Editing a nanobody against 5-carboxymethyl-2-hydroxymuconate Delta-isomerase

Our target was 5-carboxymethyl-2-hydroxymuconate Delta-isomerase from Phyllobacteriaceae.

Target sequence: MPHITIEYSAGSSRRIDIDALARAVHSAAQSSGHFAPNVVRTFAQEANFSCVADEADDNCFVQIIMRMAPGRTREVRKEISQLVFAAAAYAVAKELERGRLGLRIDITESDPELSVSRNTLPL

Starting nanobody, numbered sequentially along the chain: EVQLLESGGGLVQPGGSLRLSCAASGFTVKVFLSSWVRQAPGKGPEWVSGINGDTGKTYYADSVKGRFTISRDNSKNTLYLQMNSLRAEDTAVYYCAKFAIDDSNNASVYRGQGTLVTVSS

The two are predicted to dock like this:
Amino acid sequence: MPHITIEYSAGSSRRIDIDALARAVHSAAQSSGHFAPNVVRTFAQEANFSCVADEADDNCFVQIIMRMAPGRTREVRKEISQLVFAAAAYAVAKELERGRLGLRIDITESDPELSVSRNTLPL
Amino acid sequence: EVQLLESGGGLVQPGGSLRLSCAASGFTVKVFLSSWVRQAPGKGPEWVSGINGDTGKTYYADSVKGRFTISRDNSKNTLYLQMNSLRAEDTAVYYCAKFAIDDSNNASVYRGQGTLVTVSS
């Protein structure tokens, strides 16, 4: 685990290359060296409905949530969030420069006693 | 005033090498990551490599791992990218990007003007 979810506001795909964004986030997480390669999974999902700030027509927001198992230090989690944020930020740099995009990352930790899994993906 | 100035681009044959430089000045807030990004003609931006501002740990996209090396010289406030075994698909404008964070955890991105790398026979 990590489980990475990229949620973006309705209509953002008209201005943001979501495929490039998801690949950048995934690649950055892999490059961190903190995860086995077969456990990183990245999903990008468009909101069916959204209200962003003052609701101007071309407002976009991208929220990245990384859920991972506990045990990494705060400093390691900070390193990971900053690396993944930076990869996402330049994948969407054009829209950030235009001034109509919010971008955010948060890390959460799962409870391993409440998780059951089987992963047969190769290393 | 923050300034980033890239240099070292040019025309090179496949298999060749180049070293890019990025001279930085004017930062008053902490830079948490320095990176190289590139943009090929008609394509979106691609993150290439990064170096952590505190620890100096380096990161590479899979497409360049083993061929490119990021480094820095803090006494000259300069970031480098050594590019070896260059391929036609490495042709792009290369930008130095720096990510700073203030005391309120607001991130700012700074990017230079870019330097063109052309890999062609």
């Amino acid at each position: 685990m990590p489980h990475i979810t990229i949620e973006y506001s309705a209509g953002s795909s008209r201005r943001i290359d979501i495929d490039a964004l998801a690949r950048a986030v995934h690649s950055a997480a892999q490059s961190s060296g903190h995860f086995a390669p077969n456990v990183v999974r990245t999903f990008a999902q468009e909101a069916n409905f959204s209200c962003v700030a003052d609701e101007a027509d071309d407002n976009c927001f991208v929220q990245i949530i990384m859920r991972m198992a506990p045990g990494r230090t705060r400093e390691v989690r900070k390193e990971i969030s900053q690396l993944v944020f930076a990869a996402a930020a330049y994948a969407v740099a054009k829209e950030l420069e235009r001034g109509r995009l919010g971008l955010r990352i948060d890390i959460t930790e799962s409870d391993p006693e409440l998780s059951v899994s089987r992963n047969t993906l190769p290393l | 005033e923050v300034q980033l100035l890239e240099s070292g681009g040019g025309l090179v044959q496949p298999g060749g090498s180049l070293r890019l430089s990025c001279a930085a000045s004017g930062f008053t807030v902490k830079v948490f990551l320095s990176s190289w990004v590139r943009q090929a003609p008609g394509k979106g931006p691609e993150w290439v490599s990064g170096i952590n501002g505190d620890t100096g740990k380096t990161y590479y996209a899979d497409s360049v791992k083993g061929r490119f090396t990021i480094s820095r010289d803090n006494s000259k406030n300069t970031l480098y990218l050594q590019m070896n075994s260059l391929r036609a698909e490495d042709t792009a404008v290369y930008y130095c990007a720096k990510f700073a964070i203030d005391d309120s955890n607001n991130a700012s991105v700074y990017r230079g003007q870019g330097t063109l790398v052309t890999v062609s026979s």

Nothing here was measured at the bench: every structure and every outcome is a computed prediction.

Step 1. We began in the binder's CDR3 with phenylalanine 99 to isoleucine. The phenylalanine had rested on Ala86, in a helix of the target. The edit came out ahead of the starting design in the prediction, and this became the current lead. Ile99 touched the target's Phe85 as well as Ala86, and the binder's Ile101 now reached target Gln82. A smaller, branched side chain may have let the loop settle more closely on the helix.

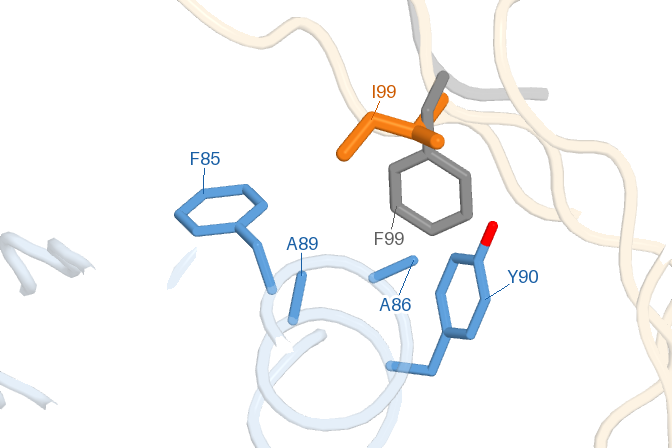
Phenylalanine 99 to isoleucine, with the old side chain in gray, the new one in orange, and target Phe85, Ala86, Ala89 and Tyr90 in blue. Dashes in these pictures mark polar contacts in a single prediction; some don't hold up in repeat predictions, and the text doesn't count them.

Step 2. Two binder edits came together: glycine 53 to alanine in CDR2, and isoleucine 99 to leucine. Gly53 had no lasting contact with the target, while Ile99 lay against its Phe85 and Ala86. The pair scored above the current lead, and both edits were carried forward. Ala53 found no partner either, but Leu99 kept both contacts and added target Gln82. Leucine's shape plausibly suited the helix better, though this step could not divide the credit between the edits.

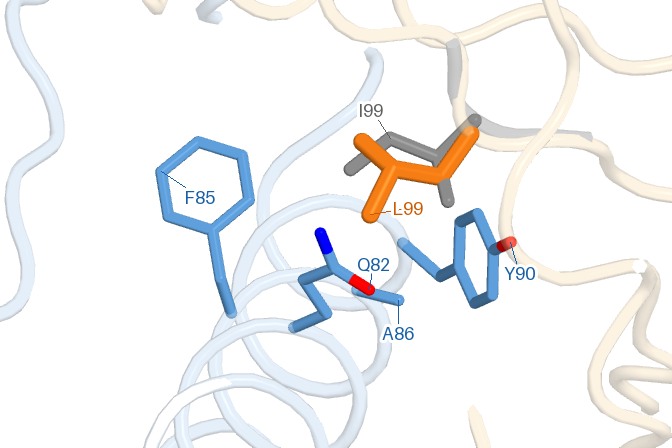
Isoleucine 99 to leucine, beside target Gln82, Phe85, Ala86 and Tyr90.

Step 3. Next came lysine 57 to asparagine, in the binder's CDR2. The lysine had formed a salt bridge with the target's Glu79 and hydrogen bonds to its His34 and the backbone of its Ser32. This design came out behind in the prediction and was dropped. Asn57 touched Glu79 and hydrogen-bonded to it, and binder Trp47 picked up target Leu83, but the links to Ser32 and His34 were gone. A short, neutral amide probably could replace neither the reach nor the charge of lysine.

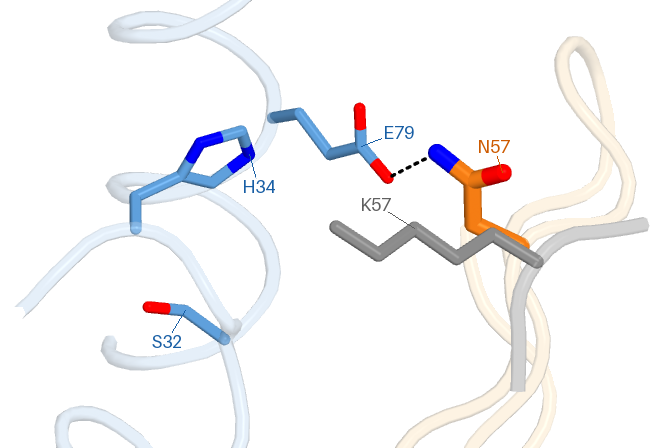
Lysine 57 to asparagine, with target Ser32, His34 and Glu79.

Step 4. Here the binder took lysine 57 to glutamine along with lysine 98 to leucine in CDR3. Lys57 had linked the target's Ser32, His34 and Glu79, whereas Lys98 only grazed its Tyr90. Together they scored below the current lead, and neither was kept. Gln57 merely brushed Glu79, and Leu98 stayed at the fringe of Tyr90. The lost polar network at position 57 was the likelier cause, although the edits were not tested apart.

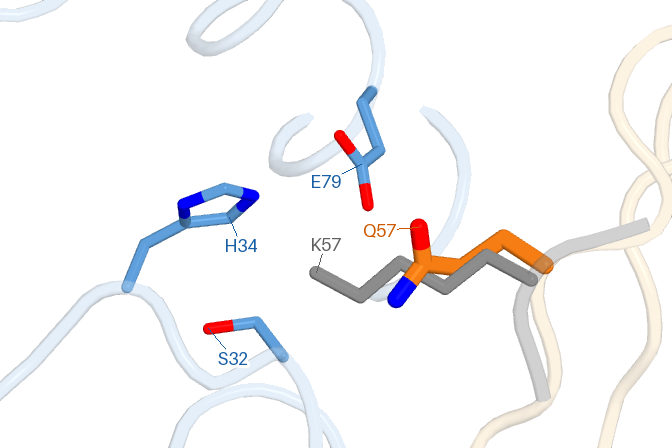
Lysine 57 to glutamine, with target Ser32, His34 and Glu79.

Step 5. The edit was lysine 57 to histidine, at the same binder residue that joined target Ser32, His34 and Glu79. In the prediction it came out behind, so the lysine stayed. His57 lay against Glu79 and hydrogen-bonded to it, and binder Thr55 gained a hydrogen bond there too. Binder Trp47 traded target Ser27 for Leu83. Histidine is mostly uncharged at neutral pH, and hydrogen bonds to the glutamate apparently did not make up for the salt bridge and lysine's other links.

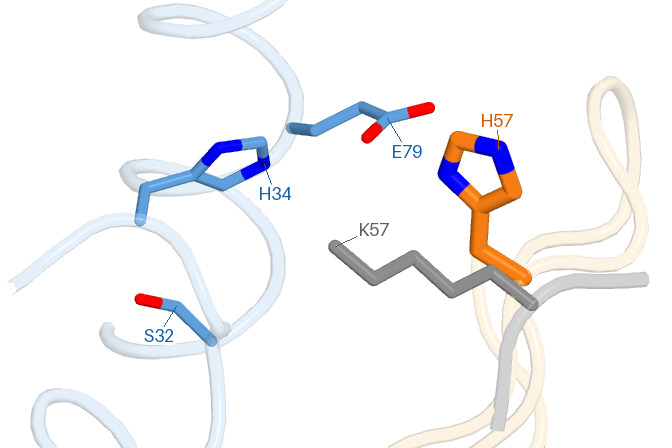
Lysine 57 to histidine, with target Ser32, His34 and Glu79.

Step 6. In the binder's CDR1 came serine 35 to arginine. The serine had sat against the target's Tyr90 and shared a hydrogen bond with it. The result scored far below the current lead and was discarded. The model could not place this binder on the target with confidence, so we had no new contacts to read. One reasonable guess was that a long, charged side chain had no room where serine had fitted.

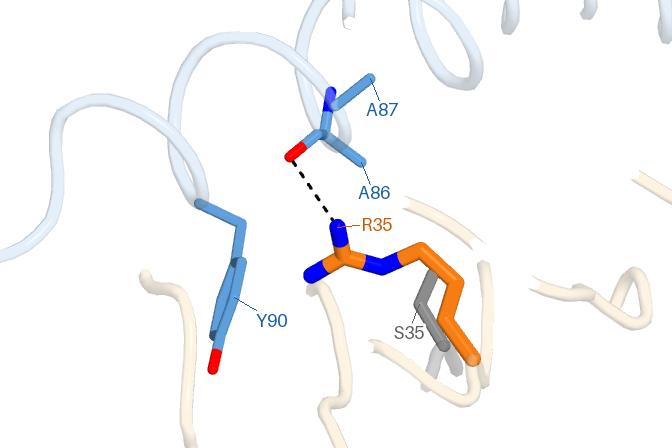
Serine 35 to arginine, near target Ala86, Ala87 and Tyr90.

Step 7. Leucine 99 to phenylalanine restored the binder's original residue, with Ala53 still in place. The leucine had spanned target Gln82, Phe85 and Ala86. This version came out far behind in the prediction, and leucine was retained. Phe99 touched only Ala86, and the binder's Trp47, Ile101 and Val109 lost the target's Ser27, Gln82 and Ala89, respectively. Losses spread so widely suggested that the rigid ring changed how the whole binder was seated.

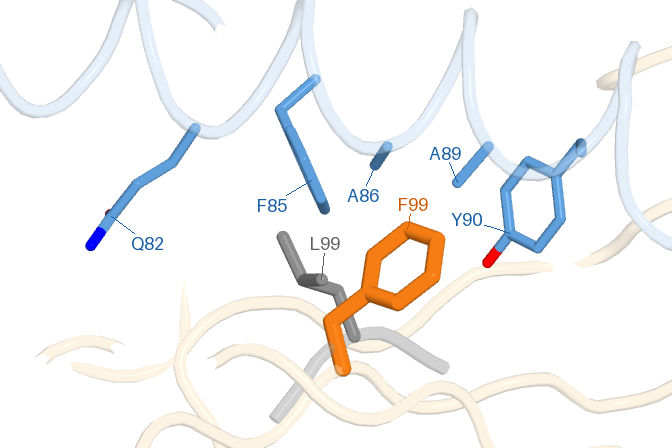
Leucine 99 to phenylalanine, among target Gln82, Phe85, Ala86, Ala89 and Tyr90.

Step 8. Valine 29 to leucine changed a binder CDR1 residue that had no persistent partner on the target. The design scored about level with the current lead, which stayed as it was. Leu29 made no lasting contact either, so the extra carbon presumably mattered little to the interface.

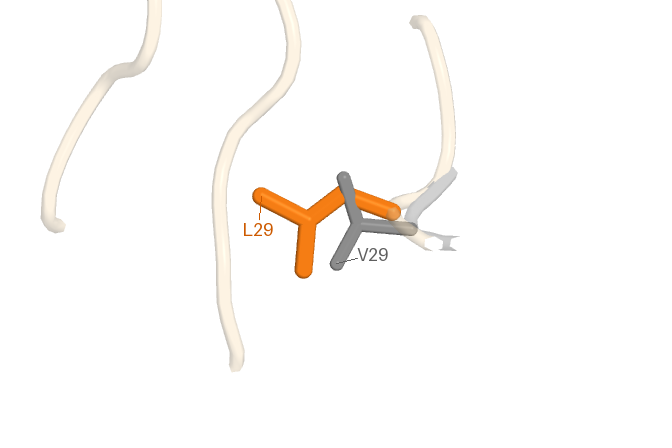
Valine 29 to leucine, with no target residue near enough to draw.

Step 9. At the base of the binder's CDR3 came alanine 97 to leucine. The alanine's methyl group had rested on target Tyr90. This one scored far below the current lead and was set aside. Leu97 still touched Tyr90, so the contacts alone did not explain the drop. Perhaps the space beside the tyrosine ring held a methyl group comfortably and anything larger only with strain.

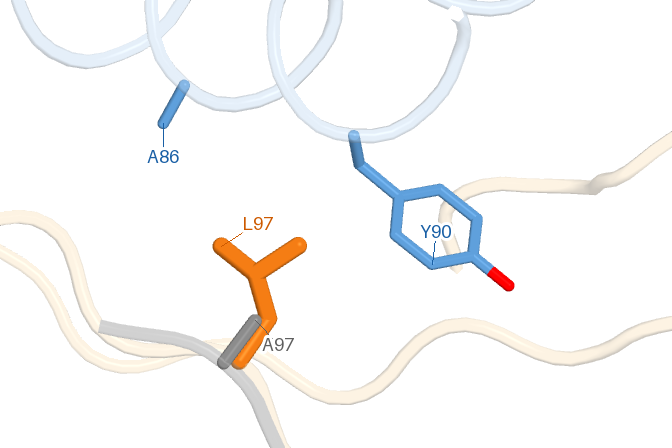
Alanine 97 to leucine, next to target Ala86 and Tyr90.

Step 10. Further along that loop, serine 104 to aspartate replaced a binder residue with no regular target contact. The prediction was essentially unchanged, and the edit was not carried forward. Asp104 also stayed clear of the target, and its new negative charge probably faced solvent.

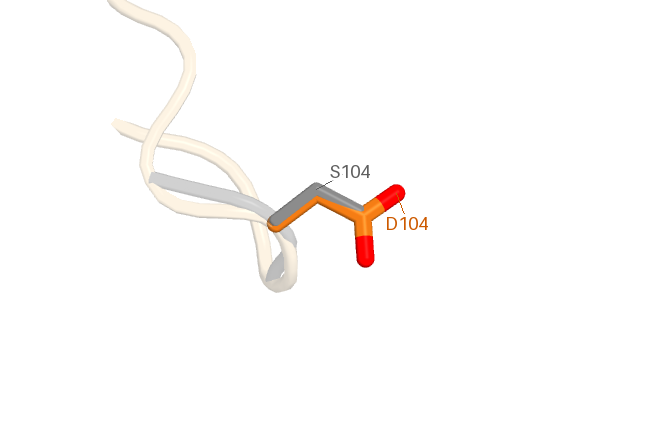
Serine 104 to aspartate, with no target residue close enough to appear.

Step 11. This step combined alanine 97 to glutamine with isoleucine 101 to serine, both in the binder's CDR3. Ala97 had touched target Tyr90, and Ile101 target Gln82. The combination came out far behind in the prediction, and both edits were dropped. Gln97 lay on Tyr90 and hydrogen-bonded to the target backbone at Ala86 and Tyr90, while Ser101 lost hold of the target. Elsewhere, binder Leu33 and Pro45 gained target Ala86 and Ala20, respectively, binder Trp47 exchanged target Ser27 for Leu83, and binder Lys57 lost its bond to target Ser32. A larger residue at 97 may have shifted the binder, but the loss of isoleucine could also have contributed.

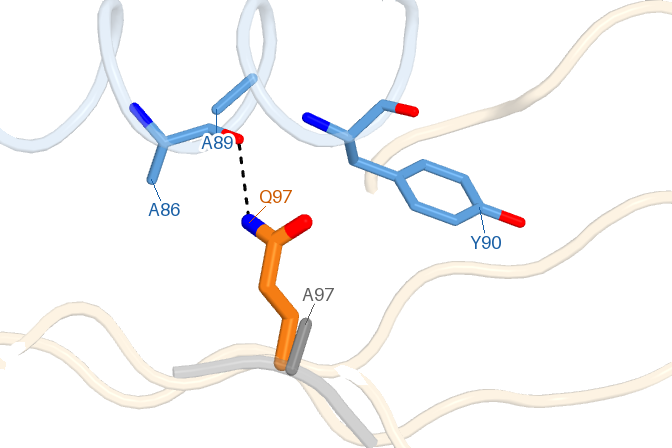
Alanine 97 to glutamine, with target Ala86, Ala89 and Tyr90.

Step 12. Back in the binder's CDR1, the edit was phenylalanine 32 to asparagine. The ring had leaned on the target's Gln82. The new design scored above the current lead and took its place. Asn32 hardly reached Gln82, so no added contact accounted for the gain. Possibly a small polar group was easier to accommodate beside that glutamine than a bulky hydrophobic ring.

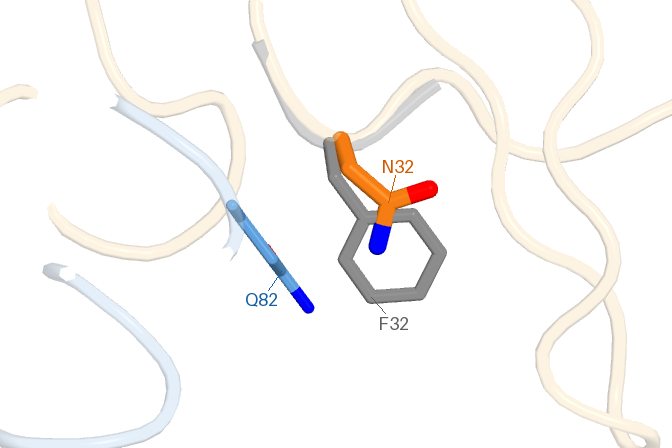
Phenylalanine 32 to asparagine, beside target Gln82.

Step 13. Then came leucine 99 to glycine, at the binder position that lay across target Gln82, Phe85 and Ala86. Glycine came out behind in the prediction and was not kept. It had no stable contact with the target, and although binder Leu33 gained target Ala86, binder Trp47 lost target Tyr90. Removing the side chain likely left a hydrophobic patch poorly covered, and it may have loosened the loop as well.

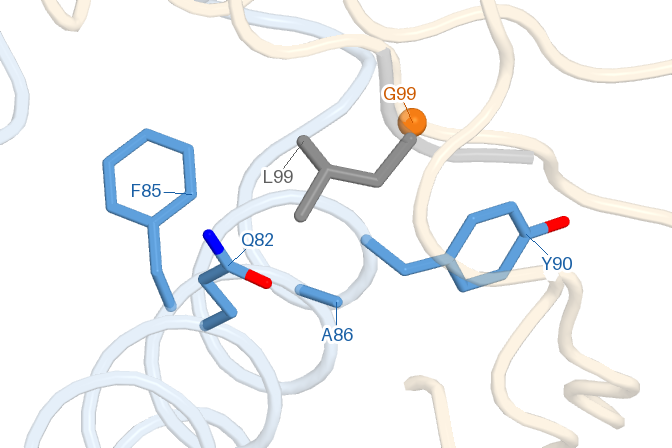
Leucine 99 to glycine, with target Gln82, Phe85, Ala86 and Tyr90.

Step 14. Near the end of the binder's CDR3 came valine 109 to tyrosine. The valine had nestled against target Ala89 and Tyr90. The variant scored below the current lead, so valine remained. Tyr109 reached further along the target to Ala93, Leu96 and Glu97, hydrogen-bonding to the backbone of Ala93 and Glu97. Those new contacts seemed to be worth less than the compact fit they replaced.

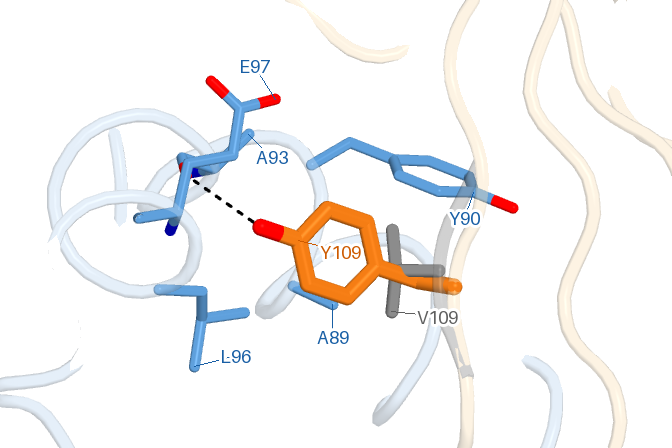
Valine 109 to tyrosine, with target Ala89, Tyr90, Ala93, Leu96 and Glu97.

Step 15. Lysine 98 to tyrosine changed a binder residue that had only skimmed target Tyr90. It came out roughly even in the prediction, and the current lead stood. Tyr98 made the same glancing contact, which suggested that this side chain contributed little to the interface. That also fitted the idea that position 57 had caused the loss in step 4.

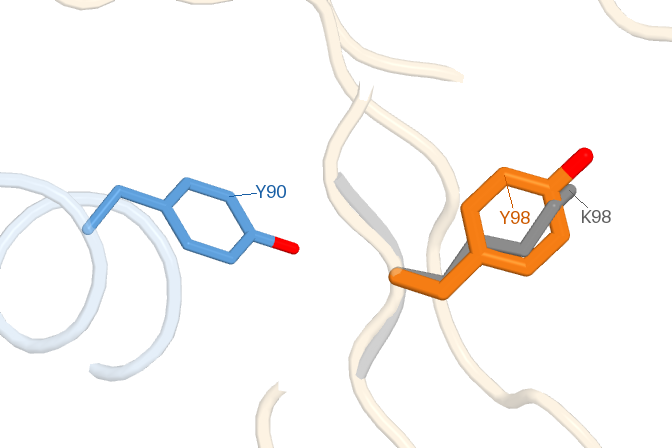
Lysine 98 to tyrosine, near target Tyr90.

Step 16. With leucine 99 to tyrosine, we returned to the binder residue covering target Gln82, Phe85 and Ala86. Tyrosine scored below the current lead and was left out. It touched the same target residues, so the contacts offered no clear explanation. Taken with phenylalanine, it suggested that a flat ring fitted this surface less well than a branched aliphatic chain.

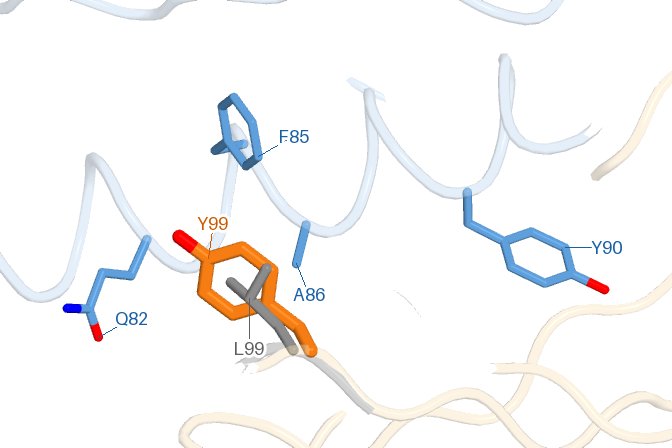
Leucine 99 to tyrosine, with target Gln82, Phe85, Ala86 and Tyr90.

Step 17. The binder received tyrosine 59 to histidine in CDR2 and valine 109 to tryptophan in CDR3. Tyr59 had lain against target Ser31, Ser32, Glu79 and Leu83, with a hydrogen bond to Glu79, and Val109 against target Ala89 and Tyr90. In the prediction the pair came out far behind, and neither edit was kept. His59 held on to Ser32, Glu79 and Leu83, preserved the Glu79 bond and added hydrogen bonds to the backbone of Ser31 and Ser32. Trp109 kept valine's partners. Binder Pro45 gained target Tyr90, but binder Trp47 and Leu99 lost target Ala28 and Ala86, respectively. Tryptophan's bulk or histidine's smaller ring might have disturbed the surrounding fit, and we could not tell which.

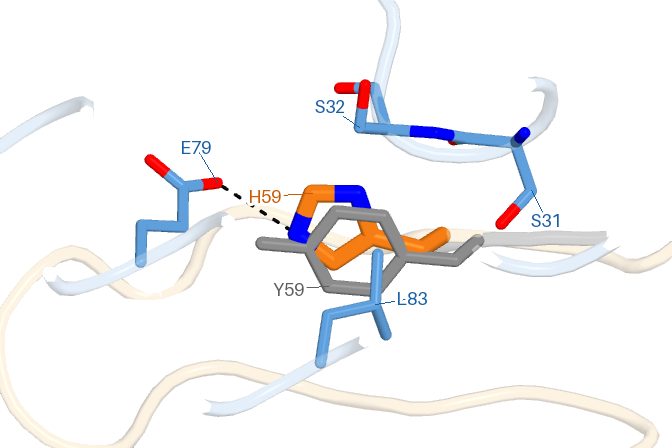
Tyrosine 59 to histidine, with target Ser31, Ser32, Glu79 and Leu83.

The best design overall was the one from step 12. Relative to the start, it carried phenylalanine 32 to asparagine, glycine 53 to alanine and phenylalanine 99 to leucine. It came out far ahead of the starting nanobody in the prediction, and its interface was modelled with confidence.

Final sequence: EVQLLESGGGLVQPGGSLRLSCAASGFTVKVNLSSWVRQAPGKGPEWVSGINADTGKTYYADSVKGRFTISRDNSKNTLYLQMNSLRAEDTAVYYCAKLAIDDSNNASVYRGQGTLVTVSS

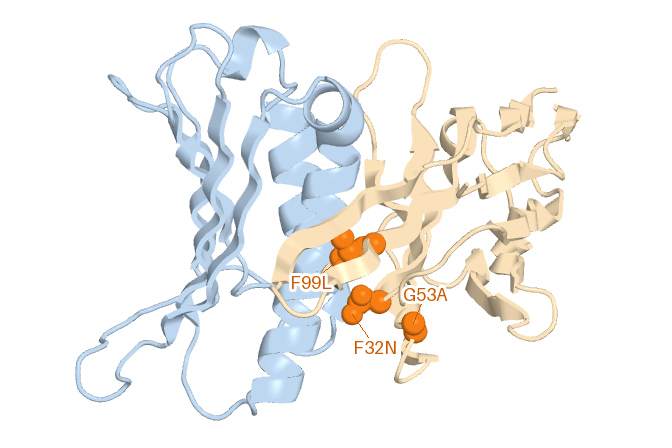
The whole final complex, with the target in pale blue, the binder in pale orange and the side chains that differ from the start as orange spheres.

So what did this target want from a binder? The predictions favored a close, largely hydrophobic fit along the target helix bearing Gln82, Phe85, Ala86, Ala89 and Tyr90. At binder position 99 that meant a medium-sized aliphatic side chain, with leucine preferred to phenylalanine, tyrosine or glycine, and with the binder's Ile101 and Ala107 covering the helix nearby. Around target Tyr90, it meant compact binder residues: serine at 35, alanine at 97 and valine at 109. The binder's Leu33 and its framework residues Val37, Pro45 and Trp47 completed this surface, although they were never edited.

At the polar patch formed by target Ser32, His34 and Glu79, the predictions favored a long, positively charged lysine at binder position 57. Binder Tyr59 supplied packing and a hydrogen bond beside it, though its role was never tested alone. Asparagine was preferred to phenylalanine at binder position 32, while the single edits at 29, 98 and 104 made little difference. The things to avoid, by these predictions, were neutral replacements for Lys57, a ring or an empty space at 99, and extra bulk around the target's Tyr90, even when it brought new hydrogen bonds.